# Nanobody variants against a DUF1508 domain-containing protein from Deltaproteobacteria bacterium

## The surface and the starting design

The nanobody covers a surface that the target builds from helix, strand and loop. The helical part offers Tyr69, Phe73, Ala76, Arg77, Asn80 and Thr84, a mixture of aromatic, small and positively charged residues. Beside it lie Glu53 on a strand and Gln57 in a loop.

Target sequence: MKVMKTNMEDRSRYRITDSHRNQTFVGELRKDRDTYAWTWKGHIDFTDGHNFEFASQRSFVTAVEAEDYLRRFACARIDNRLSTMQPNRL

Starting nanobody sequence: QVQLVESGGGLVQAGGSLRLACIASGRTSDIDVVAWFRQAPGKEREFVAAILTFIGDPYYGESVKGRFTISRDNAKNTVYLQMNRLKPEDTAVYFCAASSDFFGRVPDERSYSFWGQGTQVTVSS

Predicted complex (target, then binder):
């Protein structure tokens, strides 16, 4: 499943959906009307049923920069959770 | 159940440096943010710095930006606060704080579930 770039971002907001190591994440990116800076929020749906909500703690100059960081943030959070879970042994 | 222990506080002259350590024990694998707050006598607790452990992003209060550096040990159990160019205004009790299910604003002390006992930093002129 590939992330769709559904909207390019001369506009004020758009959404992405993607997966990493079988965990789905969703992000919404938004340009502030007053500062023109980009921020994002979203969530990760883990296959074990956990849901992790997140939001950017800083702003970004461009949509490309904001989205790149969102993707790295979500992937890092997924990696961290998966590394702390004990392997399933059969 | 997470325990945080601060170390590295003490007396230092203005312009000097100190390195604080926050050592976590217990169920540390789920900690996703570690922060430092400080409280001077008669003042409200103030956000100093934080790090998101899973990505390494640092955040700083305006009064310390450029002078303090927060970092994390590769082992994930220790977070450091390097404090340079210390001023008498930096005199305070410094507290380490952490959360395992972080959802909130980094400077907001209400976002943190676990707290250390604090370590005194005194900067003399």

Residues are numbered sequentially along each chain, not by an antibody scheme. The structures and the outcomes were both computed, not measured, so every effect on binding described here is a forecast from models.

In the starting design, Phe54 and Ile55 of the second binding loop packed against the target's helices, and Asp57 hydrogen-bonded to Tyr69. Asp32 in the first loop formed a salt bridge with Arg77, while Ser29 lay against Thr84. Tyr59 packed on Gln57. In the third loop, Phe103 packed on Glu53, and the backbones of Gly104 and Val106 hydrogen-bonded to Gln57. This was the first best design so far.

## Phenylalanine 54 to aspartate

This variant carried one mutation in the second loop, phenylalanine 54 to aspartate. It ranked far worse than the starting design, which was kept. The binder's Phe54 had packed on the target's Phe73, Ala76, Arg77 and Asn80. With aspartate, the model no longer placed the binder dependably. A likely reason is that a small, charged side chain could not replace the broad nonpolar contact, even with Arg77 nearby.

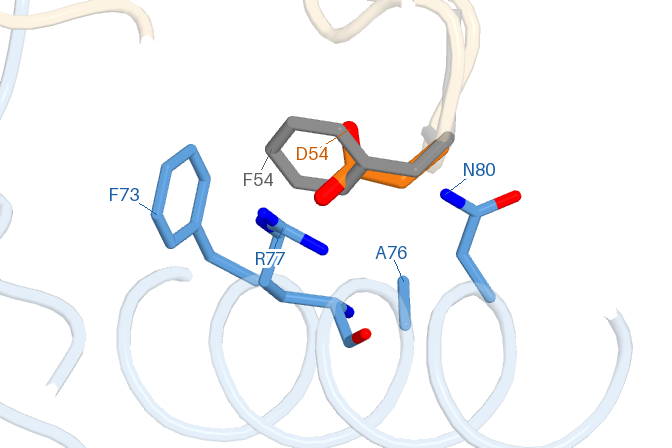
Phenylalanine 54 to aspartate, with the old side chain in gray, the new one in orange and the target's Phe73, Ala76, Arg77 and Asn80 in blue, the variant laid onto the earlier design's pose. In every panel, a dashed line is a polar contact in that particular model; the discussion ignores those that don't recur across predictions.

## Serine 29 to lysine, aspartate 57 to arginine and aspartate 101 to glutamine

Three mutations came together here, one in each binding loop: serine 29 to lysine, aspartate 57 to arginine and aspartate 101 to glutamine. The modelled interaction got far weaker, and the starting design remained the best. Ser29 had packed on the target's Thr84, Asp57 had hydrogen-bonded to Tyr69, and Asp101 had only grazed Phe52. None of the replacements had a reliable modelled position. The added positive charge may have suited this arginine-bearing surface poorly, but the three effects cannot be separated.

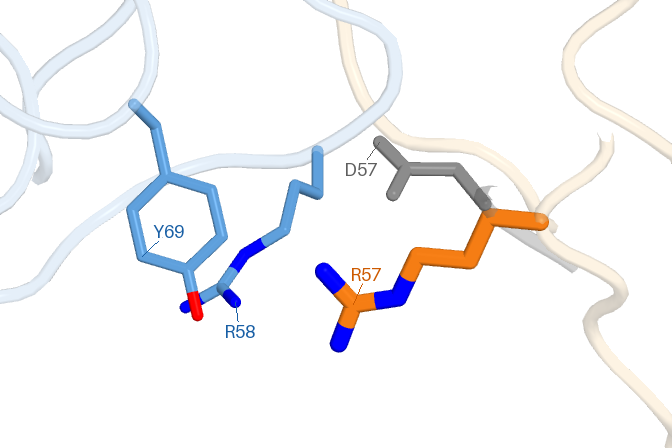
Aspartate 57 to arginine, shown with the target's Arg58 and Tyr69.

## Phenylalanine 102 to leucine

The single mutation was phenylalanine 102 to leucine, in the third loop. It ranked better and became the best design so far. Phe102 had made only light contact with the target's Phe52, Glu53 and Gln57. Leu102 packed on Phe52 and Phe73, and its backbone hydrogen-bonded to Gln57. The binder's Asp32 also came to pack on Phe52. The smaller nonpolar side chain probably fitted more closely between the target's aromatic residues.

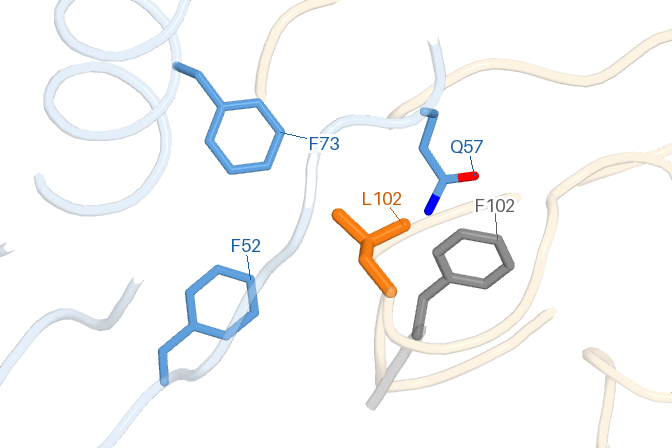
Phenylalanine 102 to leucine, shown with the target's Phe52, Gln57 and Phe73, the old binder laid onto the new pose.

## Phenylalanine 103 to tyrosine

Next to the new leucine, phenylalanine 103 was changed to tyrosine. The variant ranked level with the best design so far, which was left unchanged. Phe103 had packed on the target's Glu53; Tyr103 kept that contact and added packing on the target's Phe54. Tyrosine preserves the aromatic ring, which may be why so little changed, and the extra contact brought no predicted gain.

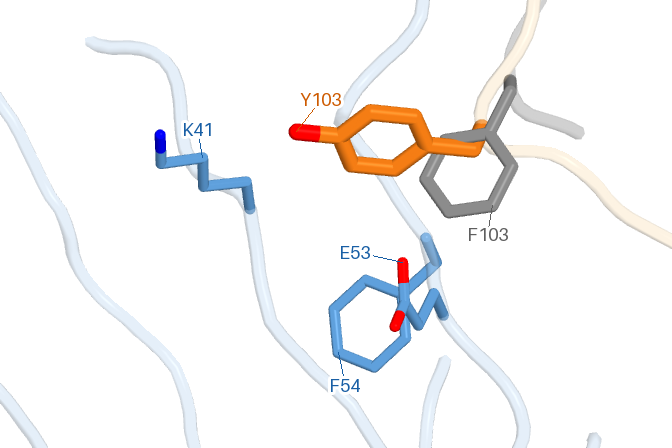
Phenylalanine 103 to tyrosine, shown with the target's Lys41, Glu53 and Phe54.

## Arginine 105 to isoleucine

Further along the third loop, this variant carried arginine 105 to isoleucine. It ranked far lower, and the mutation was not carried forward. Both the arginine and the isoleucine met the target only in a light touch on Gln57. The contacts therefore do not explain so large a predicted loss.

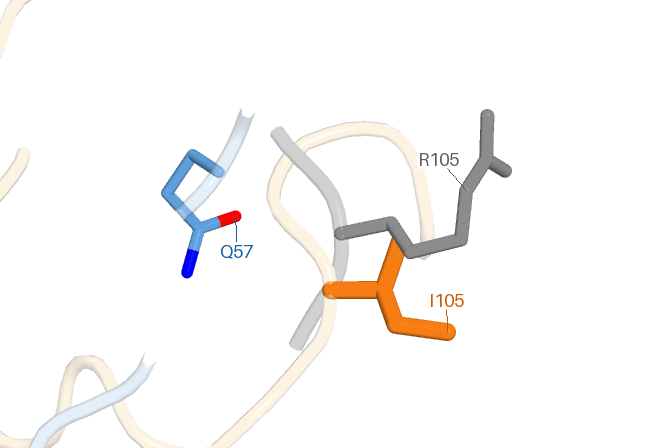
Arginine 105 to isoleucine, shown with the target's Gln57.

## Aspartate 32 to glutamate, phenylalanine 54 to serine and leucine 102 to aspartate

This variant combined aspartate 32 to glutamate, phenylalanine 54 to serine and leucine 102 to aspartate. It ranked far worse, so the design with Leu102 stayed in place. Before the change, Asp32 packed on the target's Phe52 and formed a salt bridge with Arg77. The binder's Phe54 covered Phe73, Ala76, Arg77 and Asn80, and Leu102 packed on Phe52 and Phe73. The model could not settle any of the three new side chains. Losing two nonpolar side chains at once probably hurt, though no single mutation can be blamed.

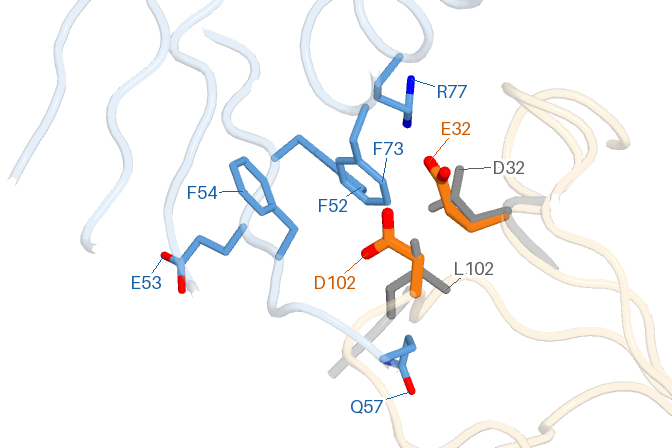
Leucine 102 to aspartate and aspartate 32 to glutamate, shown with the target's Phe52, Glu53, Phe54, Gln57, Phe73 and Arg77, the variant laid onto the earlier design's pose.

## Isoleucine 55 to phenylalanine

In the second loop, isoleucine 55 was changed to phenylalanine. The modelled interaction became far weaker, and isoleucine was retained. In the best design so far, Ile55 packed on the target's Ala76, a small helix residue. Phe55 had no trustworthy placement there. Both side chains are nonpolar, so size is the likelier problem: the ring may have been too bulky for the space.

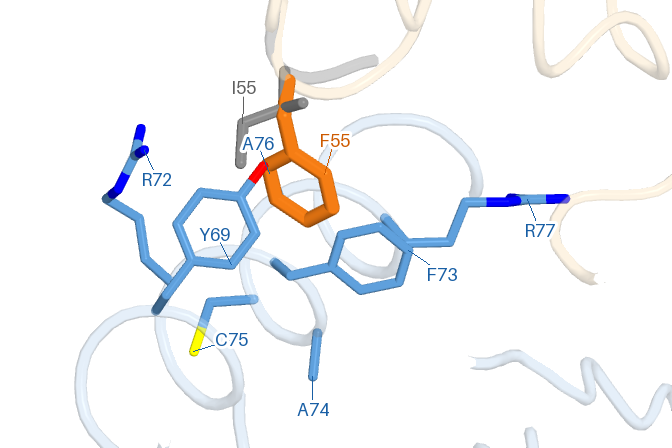
Isoleucine 55 to phenylalanine, shown with the target's Tyr69, Arg72, Phe73, Ala74, Cys75, Ala76 and Arg77, the variant laid onto the earlier design's pose.

## Arginine 105 to glutamine

Position 105 was revisited with arginine 105 to glutamine. There was no real change in rank, and the best design so far kept its arginine. Arg105 had brushed the target's Gln57; Gln105 brushed Gln57 and Ser56. With such slight contact before and after, a neutral result is unsurprising, and the positive charge appears dispensable here.

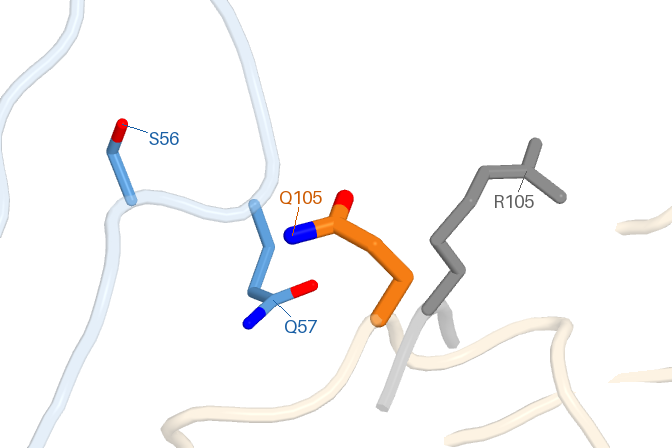
Arginine 105 to glutamine, shown with the target's Ser56 and Gln57.

## Isoleucine 55 to tryptophan, tyrosine 59 to glutamine and glycine 104 to histidine

Two mutations in the second loop, isoleucine 55 to tryptophan and tyrosine 59 to glutamine, were joined by glycine 104 to histidine in the third. The variant ranked far lower and was set aside. Ile55 had packed on the target's Ala76 and Tyr59 on Gln57, while the backbone of Gly104 hydrogen-bonded to Gln57. All three replacements lacked a dependable position in the model. The bulk of tryptophan may have contributed, but the other two mutations could have done so as well.

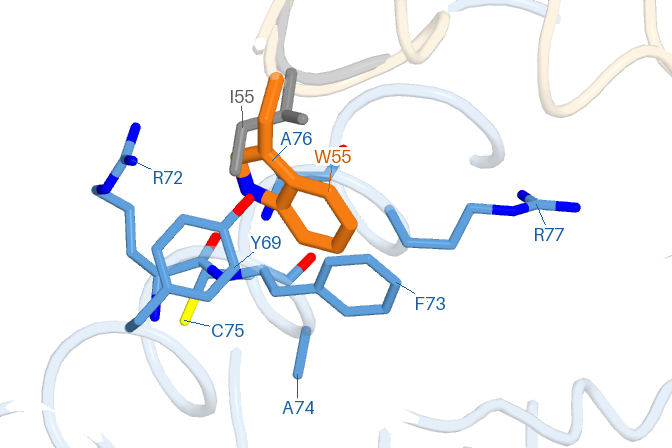
Isoleucine 55 to tryptophan, shown with the target's Tyr69, Arg72, Phe73, Ala74, Cys75, Ala76 and Arg77, the variant laid onto the earlier design's pose.

## Aspartate 32 to lysine

The mutation in this variant was aspartate 32 to lysine, in the first loop. It ranked far worse, leaving the best design so far as it was. Asp32 packed on the target's Phe52 and formed a salt bridge with Arg77. Lys32 found no convincing place in the modelled interface. Putting a positive charge where a negative one had faced Arg77 would be expected to replace attraction with repulsion.

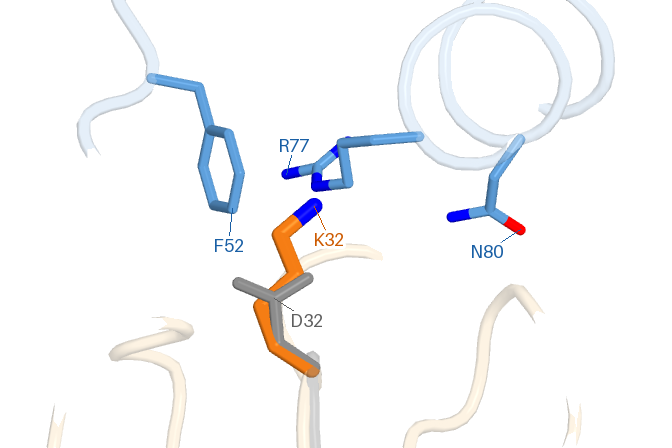
Aspartate 32 to lysine, shown with the target's Phe52, Arg77 and Asn80, the variant laid onto the earlier design's pose.

## Phenylalanine 103 to leucine

At position 103, phenylalanine was now changed to leucine. This variant ranked higher and became the best design so far, carrying Leu103 beside Leu102. Phe103 had packed on the target's Glu53, whereas Leu103 packed on Glu53 and Phe54. Tyrosine had reached the same two residues without a predicted gain, so the contacts alone do not show why leucine did better.

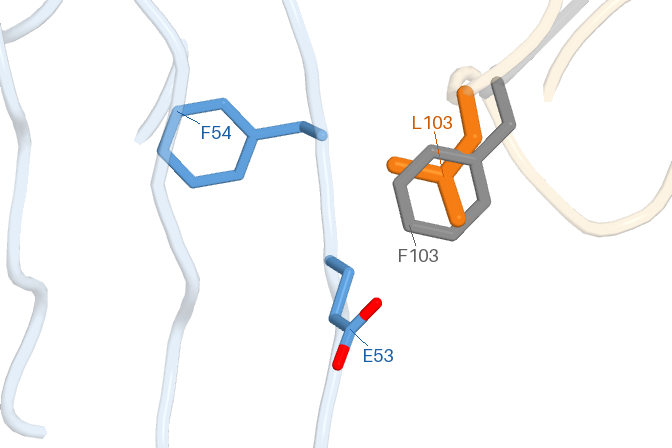
Phenylalanine 103 to leucine, shown with the target's Glu53 and Phe54.

## Aspartate 30 to glutamate, aspartate 32 to valine and serine 100 to glutamate

This variant changed aspartate 30 to glutamate and aspartate 32 to valine in the first loop, and serine 100 to glutamate in the third. It ranked better, and all three mutations were carried forward. Asp30 had made no lasting contact, but Glu30 formed salt bridges with the target's Arg77 and Arg81 and a hydrogen bond to His50. Val32 gave up the salt bridge of Asp32 with Arg77 but packed on Phe52 and Arg77. Glu100 only skimmed Phe52.

Elsewhere, the binder's Phe54 and Leu102 gained packing on the target's Phe52, and the backbone of Leu102 hydrogen-bonded to that of Glu53. The negative charge of Glu30 near two arginines plausibly helped, but the mutations were not tested apart.

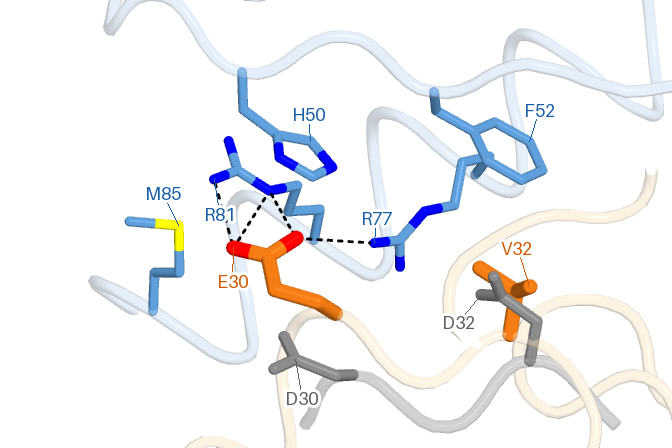
Aspartate 32 to valine and aspartate 30 to glutamate, shown with the target's His50, Phe52, Arg77, Arg81 and Met85.

## Tyrosine 59 to glutamate

Here tyrosine 59, at the edge of the second loop, was changed to glutamate. The variant ranked worse than the best design so far, which kept its tyrosine. Tyr59 had packed on the target's Gln57, while Glu59 made no lasting contact with the target. The loss of a large aromatic surface is a reasonable explanation.

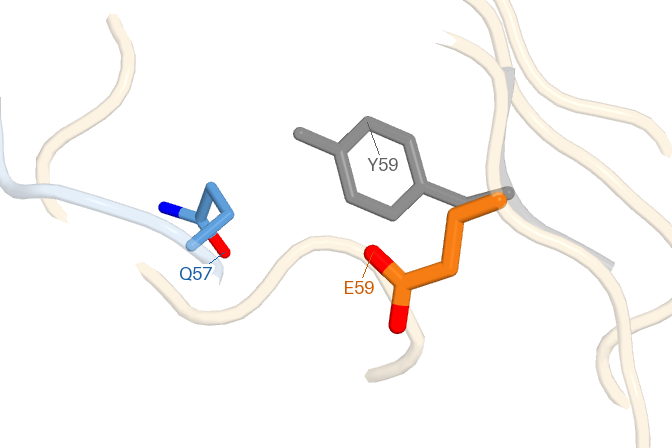
Tyrosine 59 to glutamate, shown with the target's Gln57.

## Valine 32 to glutamate

The newly introduced valine 32 was changed to glutamate. The modelled interaction got far weaker, and valine stayed. Val32 had packed on the target's Phe52 and Arg77; Glu32 could not be placed with any assurance. Loss of nonpolar contact with Phe52 may have played a part. Negative charge alone is not a sufficient explanation, because an earlier best design had carried aspartate here.

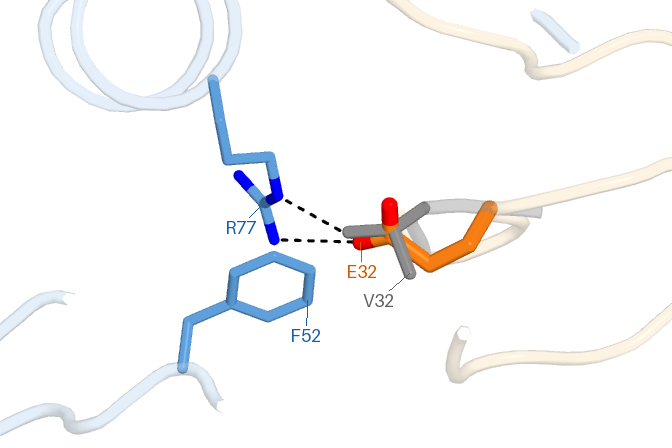
Valine 32 to glutamate, shown with the target's Phe52 and Arg77.

## Arginine 105 to proline

Another replacement at position 105 was arginine 105 to proline. Its rank was essentially that of the best design so far, and arginine was kept. Either residue gave only a passing touch on the target's Gln57. Proline, like isoleucine, is nonpolar, so the steep predicted loss with isoleucine cannot be put down to polarity alone.

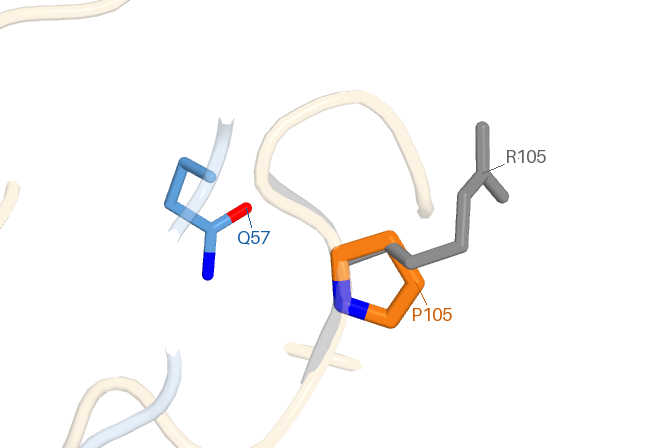
Arginine 105 to proline, shown with the target's Gln57.

## Leucine 52 to isoleucine, phenylalanine 54 to proline and aspartate 101 to serine

This variant joined leucine 52 to isoleucine and phenylalanine 54 to proline, both in the second loop, with aspartate 101 to serine in the third. It ranked worse, and none of the mutations was adopted. Ile52 packed on the target's Gln57 and Phe73, where Leu52 had only grazed Phe73. Pro54, however, lost the packing of Phe54 on the target's Phe52 and Asn80, and Ser101 lost light contacts with Phe52 and Glu53. Leu102 also lost its packing on Phe52 and its backbone hydrogen bond with Glu53. The smaller side chain at 54 may have loosened this region, but this variant alone could not show it.

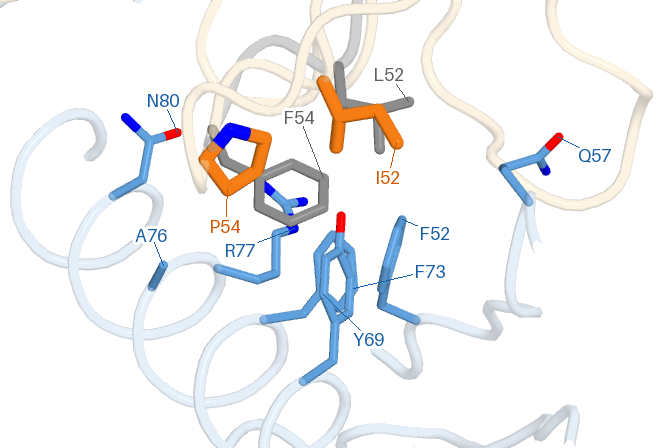
Phenylalanine 54 to proline and leucine 52 to isoleucine, shown with the target's Phe52, Gln57, Tyr69, Phe73, Ala76, Arg77 and Asn80.

## Phenylalanine 54 to proline

This variant carried phenylalanine 54 to proline by itself. It too ranked lower, and Phe54 was retained. Pro54 still packed on the target's Phe73, Ala76 and Arg77 but again lost Phe52 and Asn80. Leu102 lost its packing on Phe52 and its backbone hydrogen bonds with Glu53 and Ala55. New packing by Leu52 and Ile55 on Phe73, and by Asp57 on Tyr69, did not make up the difference. The proline was therefore enough to lower the rank without the other two mutations, plausibly because it offers less nonpolar surface than phenylalanine.

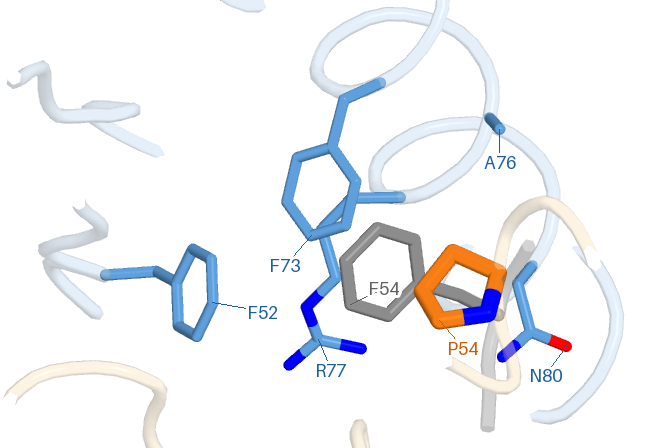
Phenylalanine 54 to proline, shown with the target's Phe52, Phe73, Ala76, Arg77 and Asn80.

## The final design

The overall best was the variant that introduced Glu30, Val32 and Glu100 on top of Leu102 and Leu103. It ranked far better than the starting design, and its modelled interface was well defined.

Final nanobody sequence: QVQLVESGGGLVQAGGSLRLACIASGRTSEIVVVAWFRQAPGKEREFVAAILTFIGDPYYGESVKGRFTISRDNAKNTVYLQMNRLKPEDTAVYFCAASEDLLGRVPDERSYSFWGQGTQVTVSS

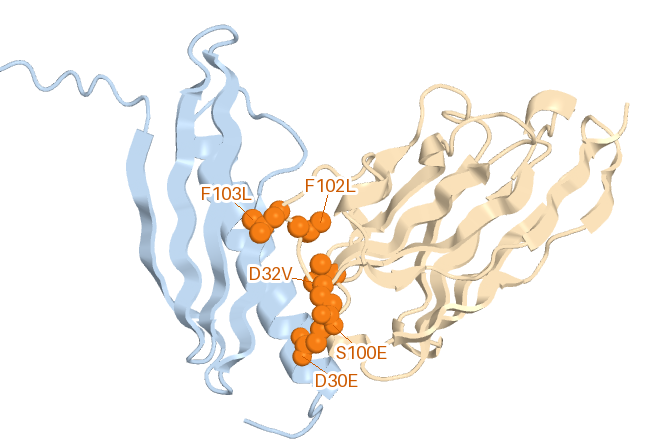
The whole final complex, with the target in pale blue, the binder in pale orange and the side chains that differ from the start as orange spheres.

## What this target wants from a binder

The predictions favor a nonpolar core flanked by negative charge. At the center, position 54 calls for phenylalanine, which spans the target's Phe52, Phe73, Ala76, Arg77 and Asn80. Aspartate and proline each ranked lower there. Position 55 favors isoleucine beside Ala76; phenylalanine ranked far worse, and tryptophan failed in a combination. Leucine was favored over phenylalanine at both 102 and 103, though the contacts explain the gain more clearly at 102.

Near the target's Arg77 and Arg81, glutamate at position 30 looks well suited, with the caution that it arrived alongside two other mutations. Position 32 accepted aspartate and, in that same combination, valine. Lysine ranked far worse in the aspartate-bearing design, as did glutamate in the valine-bearing one, so the residue at 32 should be chosen with its neighbors in mind.

Around Gln57, tyrosine 59 should stay aromatic, or at least not become glutamate. The backbones of Leu102, Gly104 and Val106 also hydrogen-bond to Gln57, which argues for preserving the shape of the third loop. Position 105 tolerated arginine, glutamine and proline but not isoleucine, for reasons the contacts leave open. Asp57 is worth keeping for its hydrogen bond to Tyr69, although its replacement was tried only in company.

The main things to avoid are polar or undersized replacements at position 54, larger rings at 55 and positive charge facing Arg77.